# Substitutions in a minibinder against 7,8-dihydroneopterin aldolase

Target, 7,8-dihydroneopterin aldolase from Actinomycetota: MSDEVRVHVRGLEVFGRHGVLAEETALGQRFVVDLTVCLTECPGVGTDDIADTLDYARLADEVAAIVAGAPSRLLEHLAGRIADHVLDEPRAAWTEVTVRKPHVALPHTVGETAVTLRRGARG

Starting binder: MTKKERKKILINLAKNQLPYVKEGAEYYEEFFKSGFEPTKVQLVQYKNFLESAKQLKILLKELKQ

Backbone model:
Amino acid sequence: MSDEVRVHVRGLEVFGRHGVLAEETALGQRFVVDLTVCLTECPGVGTDDIADTLDYARLADEVAAIVAGAPSRLLEHLAGRIADHVLDEPRAAWTEVTVRKPHVALPHTVGETAVTLRRGARG
Amino acid sequence: MTKKERKKILINLAKNQLPYVKEGAEYYEEFFKSGFEPTKVQLVQYKNFLESAKQLKILLKELKQ
Repeated sequence: MSDEVRVHVRGLEVFGRHGVLAEETALGQRFVVDLTVCLTECPGVGTDDIADTLDYARLADEVAAIVAGAPSRLLEHLAGRIADHVLDEPRAAWTEVTVRKPHVALPHTVGETAVTLRRGARG
Repeated sequence: MTKKERKKILINLAKNQLPYVKEGAEYYEEFFKSGFEPTKVQLVQYKNFLESAKQLKILLKELKQ
């Protein structure tokens, strides 16, 4: 048996234009991403070298670029795009992506809406 | 959803967003003065805050009518 290493990025806030309402796309809004990546191996546990682990600073920048980029209508779709990008990492066994929309305008009092998607490596 | 319910939803959306985008634009203006090299995403975020702030002010004024 070997170590299971999970790398987390939590509370990544990015301005994005996702949503089904034309006003949401035009105005934009705050999105918050929580991300977990489970690694198939992490030699950095032993080597203490950033080259031997998942660089979460770079990952956060790349995910922020996705959220700031082309709009998705559904949070599920955006979460899927993020998950696909994360799974391009050869050492990723699976990822779990939560996209939160803190100030959703609904006819009800709602603190946020969110979608969580878990996706395994292809194959 | 009625016209009144839709307008109320849009007013709430705009009012919740306005302080966020105004503060965001101000943050990046101060960040650029500090001399740090902005990333591509940071530049995109700044532009988005400026555009959204302009659109939100116009929308709020129209929705009050």

Every structure and binding outcome here is computed, not measured.

## The Phe15 and Leu27 surfaces

Would Y20W, E29K and V41T tighten or loosen the predicted grip on the target?

Result: Tighten it, and this mutant becomes the incumbent, the design on which further substitutions are made. Binder Trp20 trades tyrosine's hydrogen bond to the target's Phe15 backbone for one to Glu13, and adds Val14 to its contacts with Phe15 and Arg30. Binder Thr41, shaped like valine but bearing a hydroxyl, bonds to target Asp61. Either could help, whereas binder Lys29 makes no lasting contact.

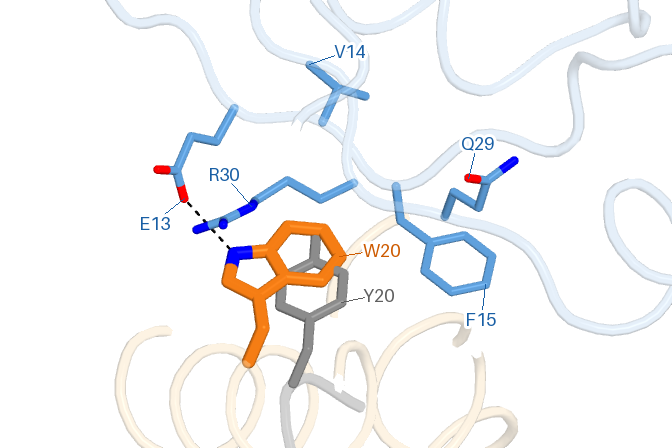
Y20W, old side chain gray and new orange, beside target Glu13, Phe15 and Arg30 in blue. Each close-up shows one of several predicted models, with close polar atoms joined by dashes; a bond that most other predictions lack is treated as absent in the text.

Could L13I, Q17D and S52E give the binder a tighter hold?

Result: No, a far looser hold is predicted. Binder Asp17 gains a salt bridge to target Arg30 but loses the backbone bond to Gly28, and binder Ile13 no longer reaches target Ala105. Binder Glu52 puts a charge against the target's nonpolar Phe15 and Leu27, which may add to the cost.

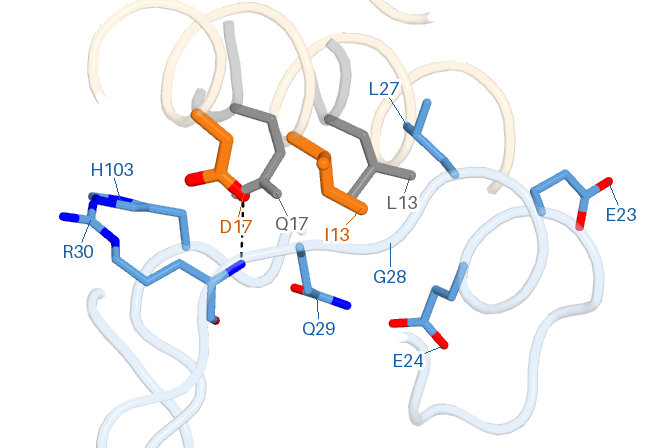
Q17D and L13I near target Leu27, Gly28 and Arg30.

Up, down or flat: how does Q55A affect predicted binding?

Result: Down. In the binder's second helix, Gln55 lies against target Leu27 and hydrogen-bonds to the Ala26 backbone. Alanine's methyl cannot make that bond and only grazes the leucine, which probably explains the decline.

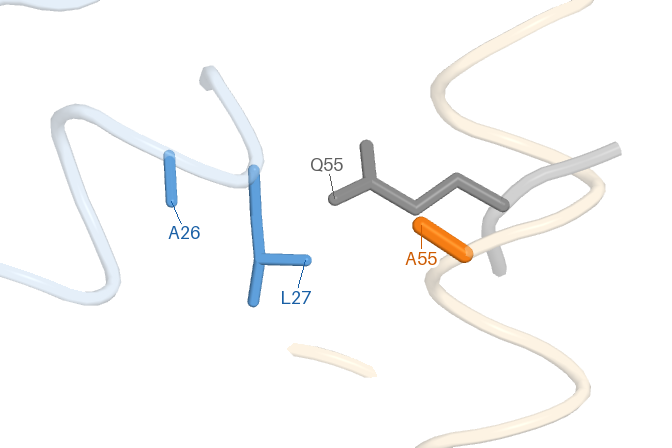
Q55A beside target Ala26 and Leu27.

## Glu23, Asp61 and the central strands

Sort L10R with L13N and T39K into one of three bins: stronger binder, weaker binder or no change?

Result: A much weaker binder is predicted, with no reliable placement on the target. In the incumbent, Leu10 touches target Glu23, Leu13 spans target Leu27 and Ala105, and loop residue Thr39 bonds to target Asp61. Positive charges near those acids look attractive, but may not repay the loss of both leucines.

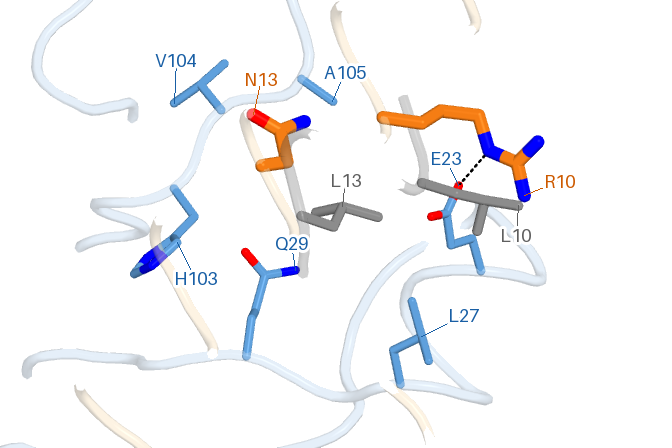
L13N and L10R near target Glu23, Leu27 and Ala105.

Would R6H, Q17K and Q55P tighten or loosen the modelled grip?

Result: Loosen it greatly, leaving the binding geometry uncertain. The mutant replaces binder Arg6, which pairs with target Glu23, and two glutamines that bond to the target's backbone. Proline may also distort the second helix.

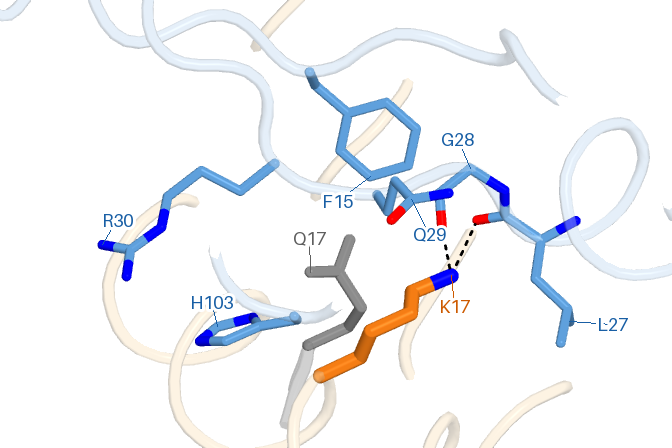
Q17K near target Gly28, Gln29 and Arg30.

Could W20F, T41M and S52L strengthen the hold?

Result: No, the computed hold is far looser, and no dependable complex emerges. Phenylalanine and methionine cannot reproduce the hydrogen bonds to target Glu13 and Asp61, while leucine may crowd the spot where binder Ser52 meets target Phe15. These effects cannot be separated.

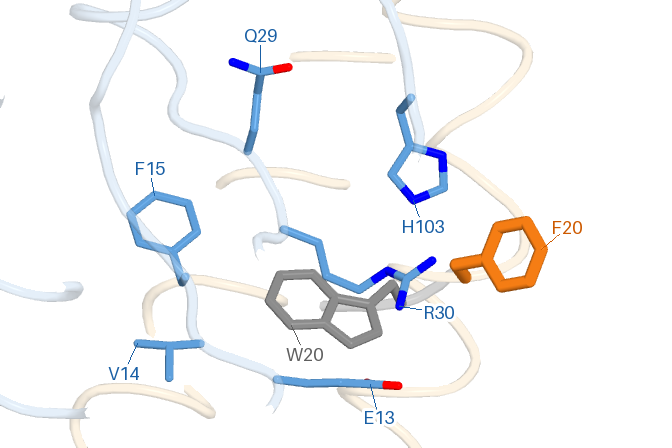
W20F beside target Glu13, Phe15 and Arg30.

Does predicted binding go up, go down or stay flat with L13G, Q45F and L56M?

Result: Down sharply, with the binder's position unresolved. Glycine removes the side chain touching target Leu27 and Ala105, and phenylalanine lacks the amide that links binder Gln45 to the target's Phe15 backbone. Binder Leu56 has little contact to lose.

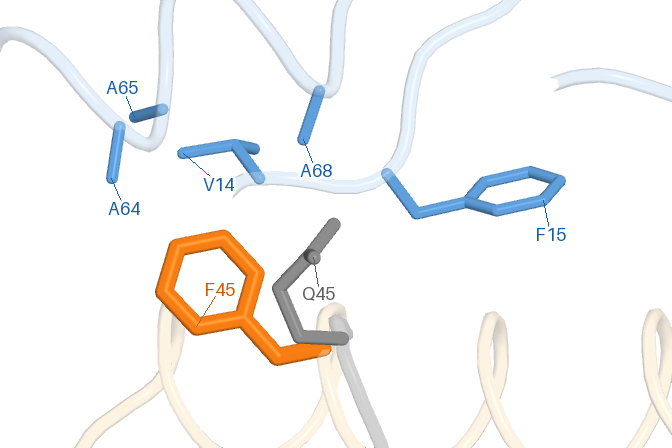
Q45F near target Val14, Phe15 and Ala65.

## Between Glu23 and the His103 loop

Where does L13W belong: stronger binder, weaker binder or no change?

Result: Stronger binder, by prediction, and the new incumbent. In the first helix, leucine reaches only target Leu27 and Ala105. Tryptophan also meets target Glu23, Glu24, Gln29 and Val104, and hydrogen-bonds to Gln29 and the His103 backbone. Its broad ring appears to fill the space between the target's helix and loop, outweighing binder Thr39's lost contact with target Asp61.

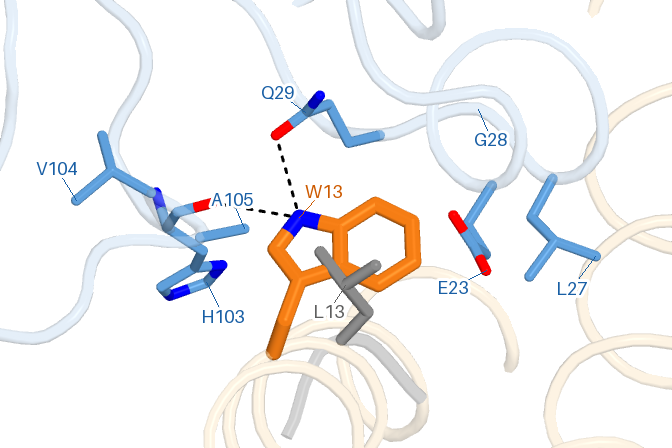
L13W among target Glu23, Leu27, Gln29 and His103.

Would I9V, N16G and L56V tighten or loosen the expected grip?

Result: Loosen it. Both valines keep their predecessors' target partners, Ala105 through Pro107 for position 9 and Leu27 for position 56. Binder Gly16, however, nearly loses target His103, and its flexibility may weaken the first helix. It is a plausible cause, though not an isolated one.

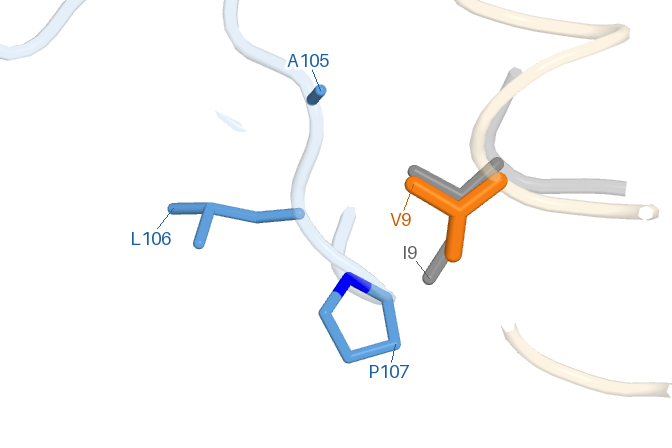
I9V against target Ala105, Leu106 and Pro107.

Could L10G give the binder a tighter hold?

Result: No, a much looser one is predicted. Binder Leu10 rests against target Glu23, and glycine gives up that contact. The Arg6 salt bridge to target Glu23 and the Trp13 bond to target Gln29 also disappear, suggesting that leucine steadies these neighbours on the binder's helix.

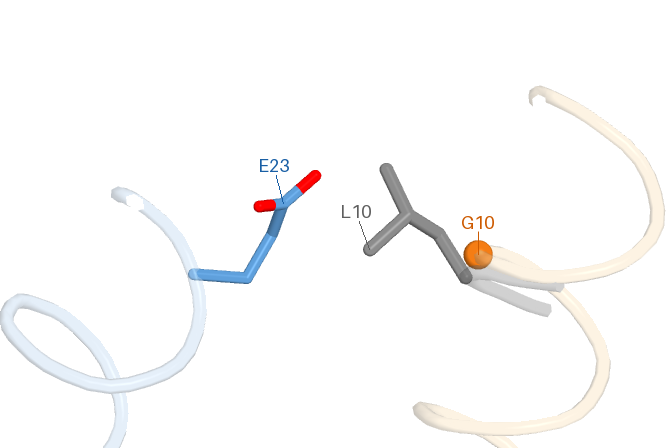
L10G beside target Glu23.

Up, down or flat: what does I9D do to computed binding?

Result: Down. Binder Ile9 covers target Ala105, Leu106 and Pro107, while aspartate only brushes the last two. A short, charged side chain seems poorly matched to this nonpolar loop.

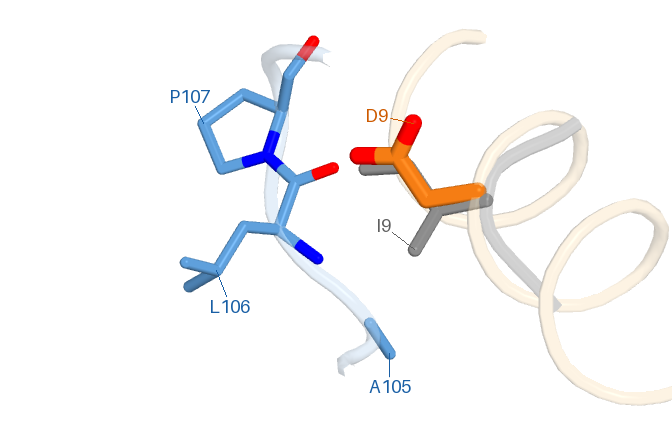
I9D near target Ala105, Leu106 and Pro107.

## Around Arg30 and Phe15

Which bin fits Q17N with V21L and G24Q: stronger binder, weaker binder or no change?

Result: A stronger binder is predicted, and all three substitutions enter the incumbent. Binder Leu21 settles against target Phe15, which valine hardly reaches. Binder Asn17 keeps the backbone bond to target Arg30 but drops the one to His103, and binder Gln24 just skims target Glu13. Leucine's reach may help, as may renewed contact between binder Thr39 and target Asp61.

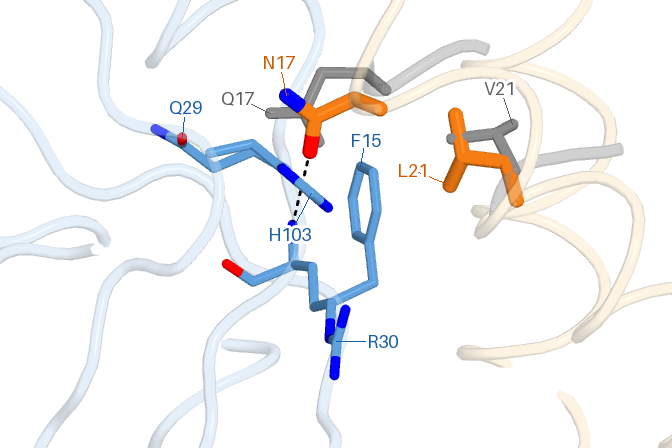
Q17N and V21L near target Phe15, Arg30 and His103.

Would W20Y tighten or loosen the predicted grip?

Result: Loosen it greatly. Binder Trp20 bonds to target Glu13 and lies across Val14, Phe15 and Arg30. The restored tyrosine retains only the arginine contact, so the smaller ring apparently covers too little and offers nothing in exchange.

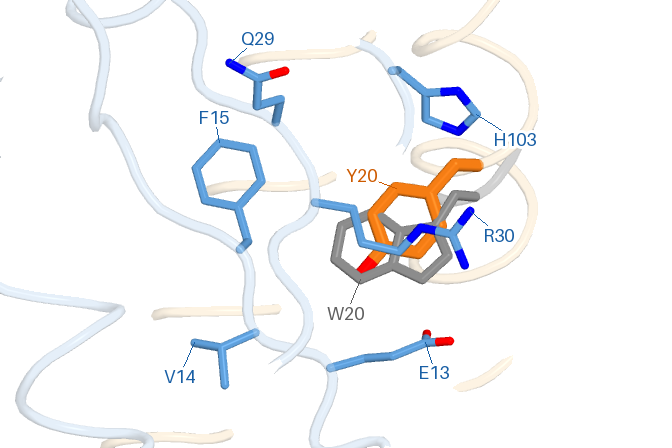
W20Y beside target Glu13, Val14, Phe15 and Arg30.

Could S52D tighten the hold on the target?

Result: No, the modelled hold is far looser, with no trustworthy arrangement of the pair. Binder Ser52 tucks against target Phe15 and bonds to the Leu27 backbone. Aspartate is larger, charged and lacks serine's donor hydroxyl, so it probably fits badly here.

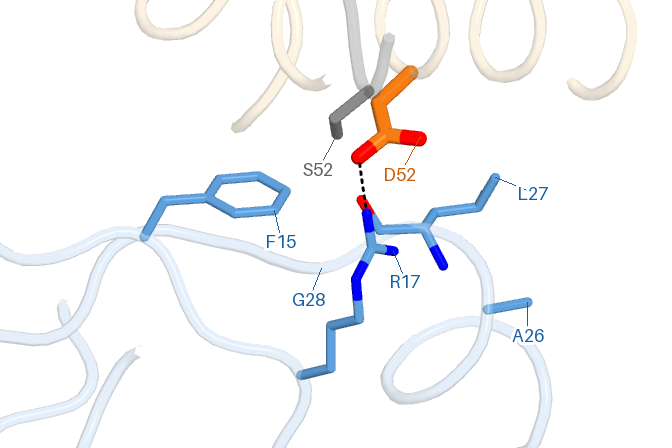
S52D near target Phe15, Arg17 and Leu27.

## The His103 loop, Leu27 and the adjoining strands

Up, down or flat: how does N16K affect expected binding?

Result: Flat, so the incumbent keeps Asn16. Lysine leans on target His103 as asparagine does, suggesting that this contact accepts either polar side chain.

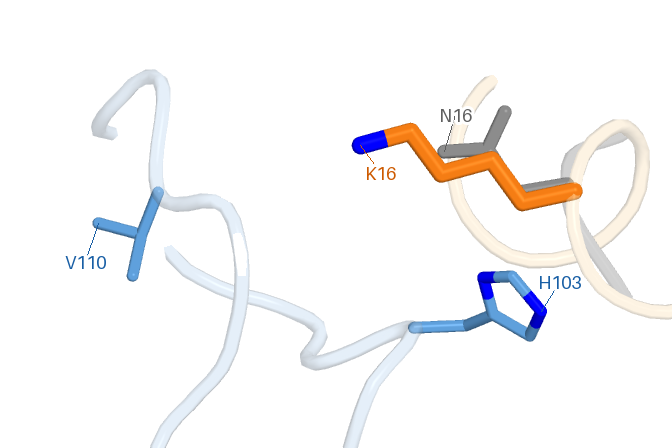
N16K near target His103 and Val110.

Is the mutant with I9D, L10R and T39S a stronger binder, a weaker binder or unchanged?

Result: A far weaker binder is predicted. Binder Arg10 still touches target Glu23, and binder Ser39 still bonds to target Asp61, but Asp9 lets go of the target's nonpolar loop. That agrees with I9D alone, although the other substitutions may deepen the loss.

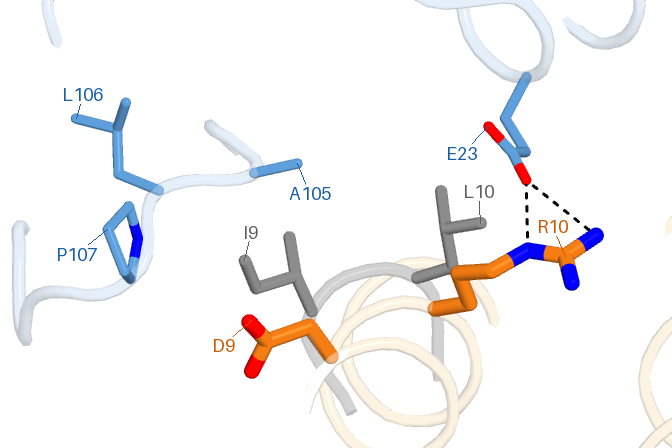
I9D and L10R near target Glu23, Leu106 and Pro107.

Would I9V, W20F and Q55H tighten or loosen the computed grip?

Result: Loosen it greatly. Binder Val9 and His55 preserve their positions' contacts. Binder Phe20 loses target Val14 and Phe15 and, lacking tryptophan's ring NH, the hydrogen bond to Glu13. That makes W20F the likeliest cause, without proving it.

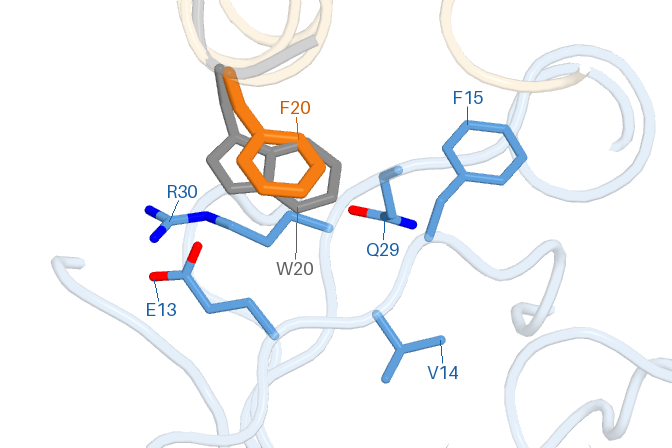
W20F near target Glu13, Val14 and Phe15.

Could L56H give the binder a tighter hold?

Result: Yes, a tighter hold is predicted, and this mutant becomes the incumbent. Histidine meets target Leu27 just as leucine does. Binder Trp13 gains contact with target His103, while binder Asn17 loses its links to target Gln29, Arg30 and His103. These contacts do not explain the gain.

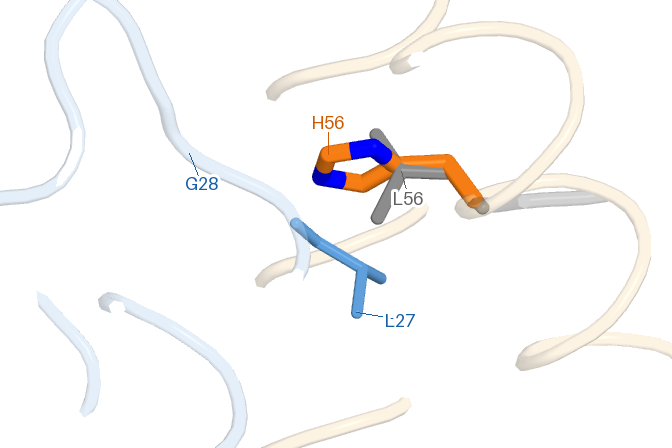
L56H beside target Leu27 and Gly28.

Does W20D send predicted binding up, down or leave it flat?

Result: Up, and Asp20 joins the incumbent. It gives up tryptophan's contacts with target Glu13, Val14 and Phe15, but forms a salt bridge with Arg30 and a hydrogen bond to His103. Binder Asn16 and Asn17 also gain contacts with that histidine. Unlike tyrosine or phenylalanine, aspartate seems to repay the lost surface with complementary charge.

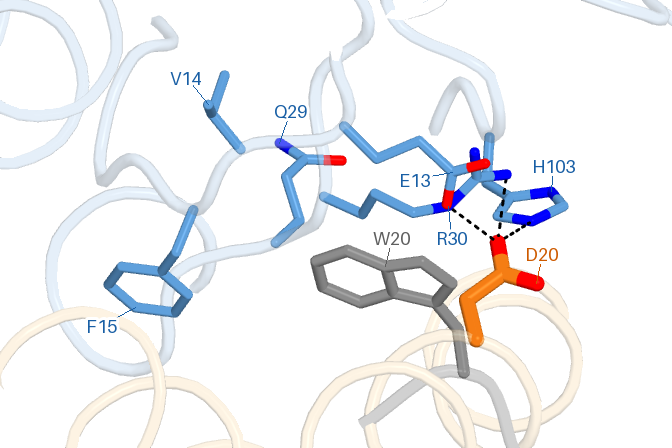
W20D near target Phe15, Arg30 and His103.

## The whole interface

The best design carries L13W, Q17N, Y20D, V21L, G24Q, E29K, V41T and L56H. It is predicted to bind far better than the start, through a confidently modelled interface.

Final binder: MTKKERKKILINWAKNNLPDLKEQAEYYKEFFKSGFEPTKTQLVQYKNFLESAKQHKILLKELKQ

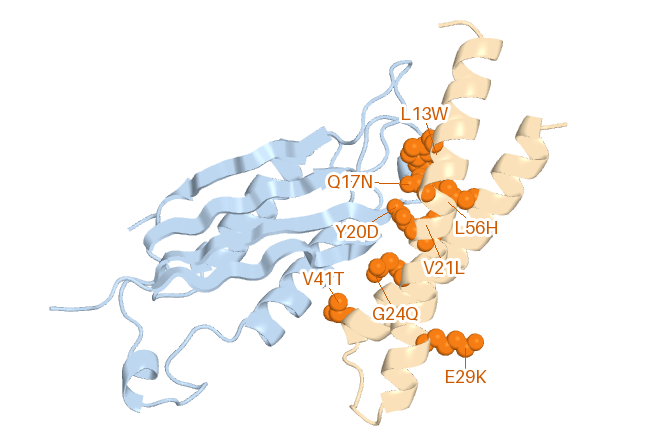
The final complex, target pale blue and binder pale orange, with side chains that differ from the start as orange spheres.

On the binder's first helix, the predictions favor tryptophan at 13, bridging target Leu27, Gln29 and the His103 loop. Nonpolar Ile9 covers target Ala105 through Pro107, while binder Leu10 and Arg6 engage target Glu23. Position 20 does best with aspartate facing target Arg30 and His103, followed by tryptophan.

On the second helix, they favor small, hydroxyl-bearing Ser52 between target Phe15 and Leu27. Glutamine outperforms alanine at 55, and histidine outperforms leucine at 56, both beside target Leu27. Binder Gln45, Asn48 and Phe49 surround target Phe15, and binder Thr39 and Thr41 bond to target Asp61, though none of these five is tested alone.

The predictions disfavor aspartate at binder positions 9 and 52, glycine at 10, and smaller aromatic rings in place of tryptophan at 20. Added charge is best kept off the target's nonpolar patches, and even a nearby opposite charge does not guarantee a predicted gain.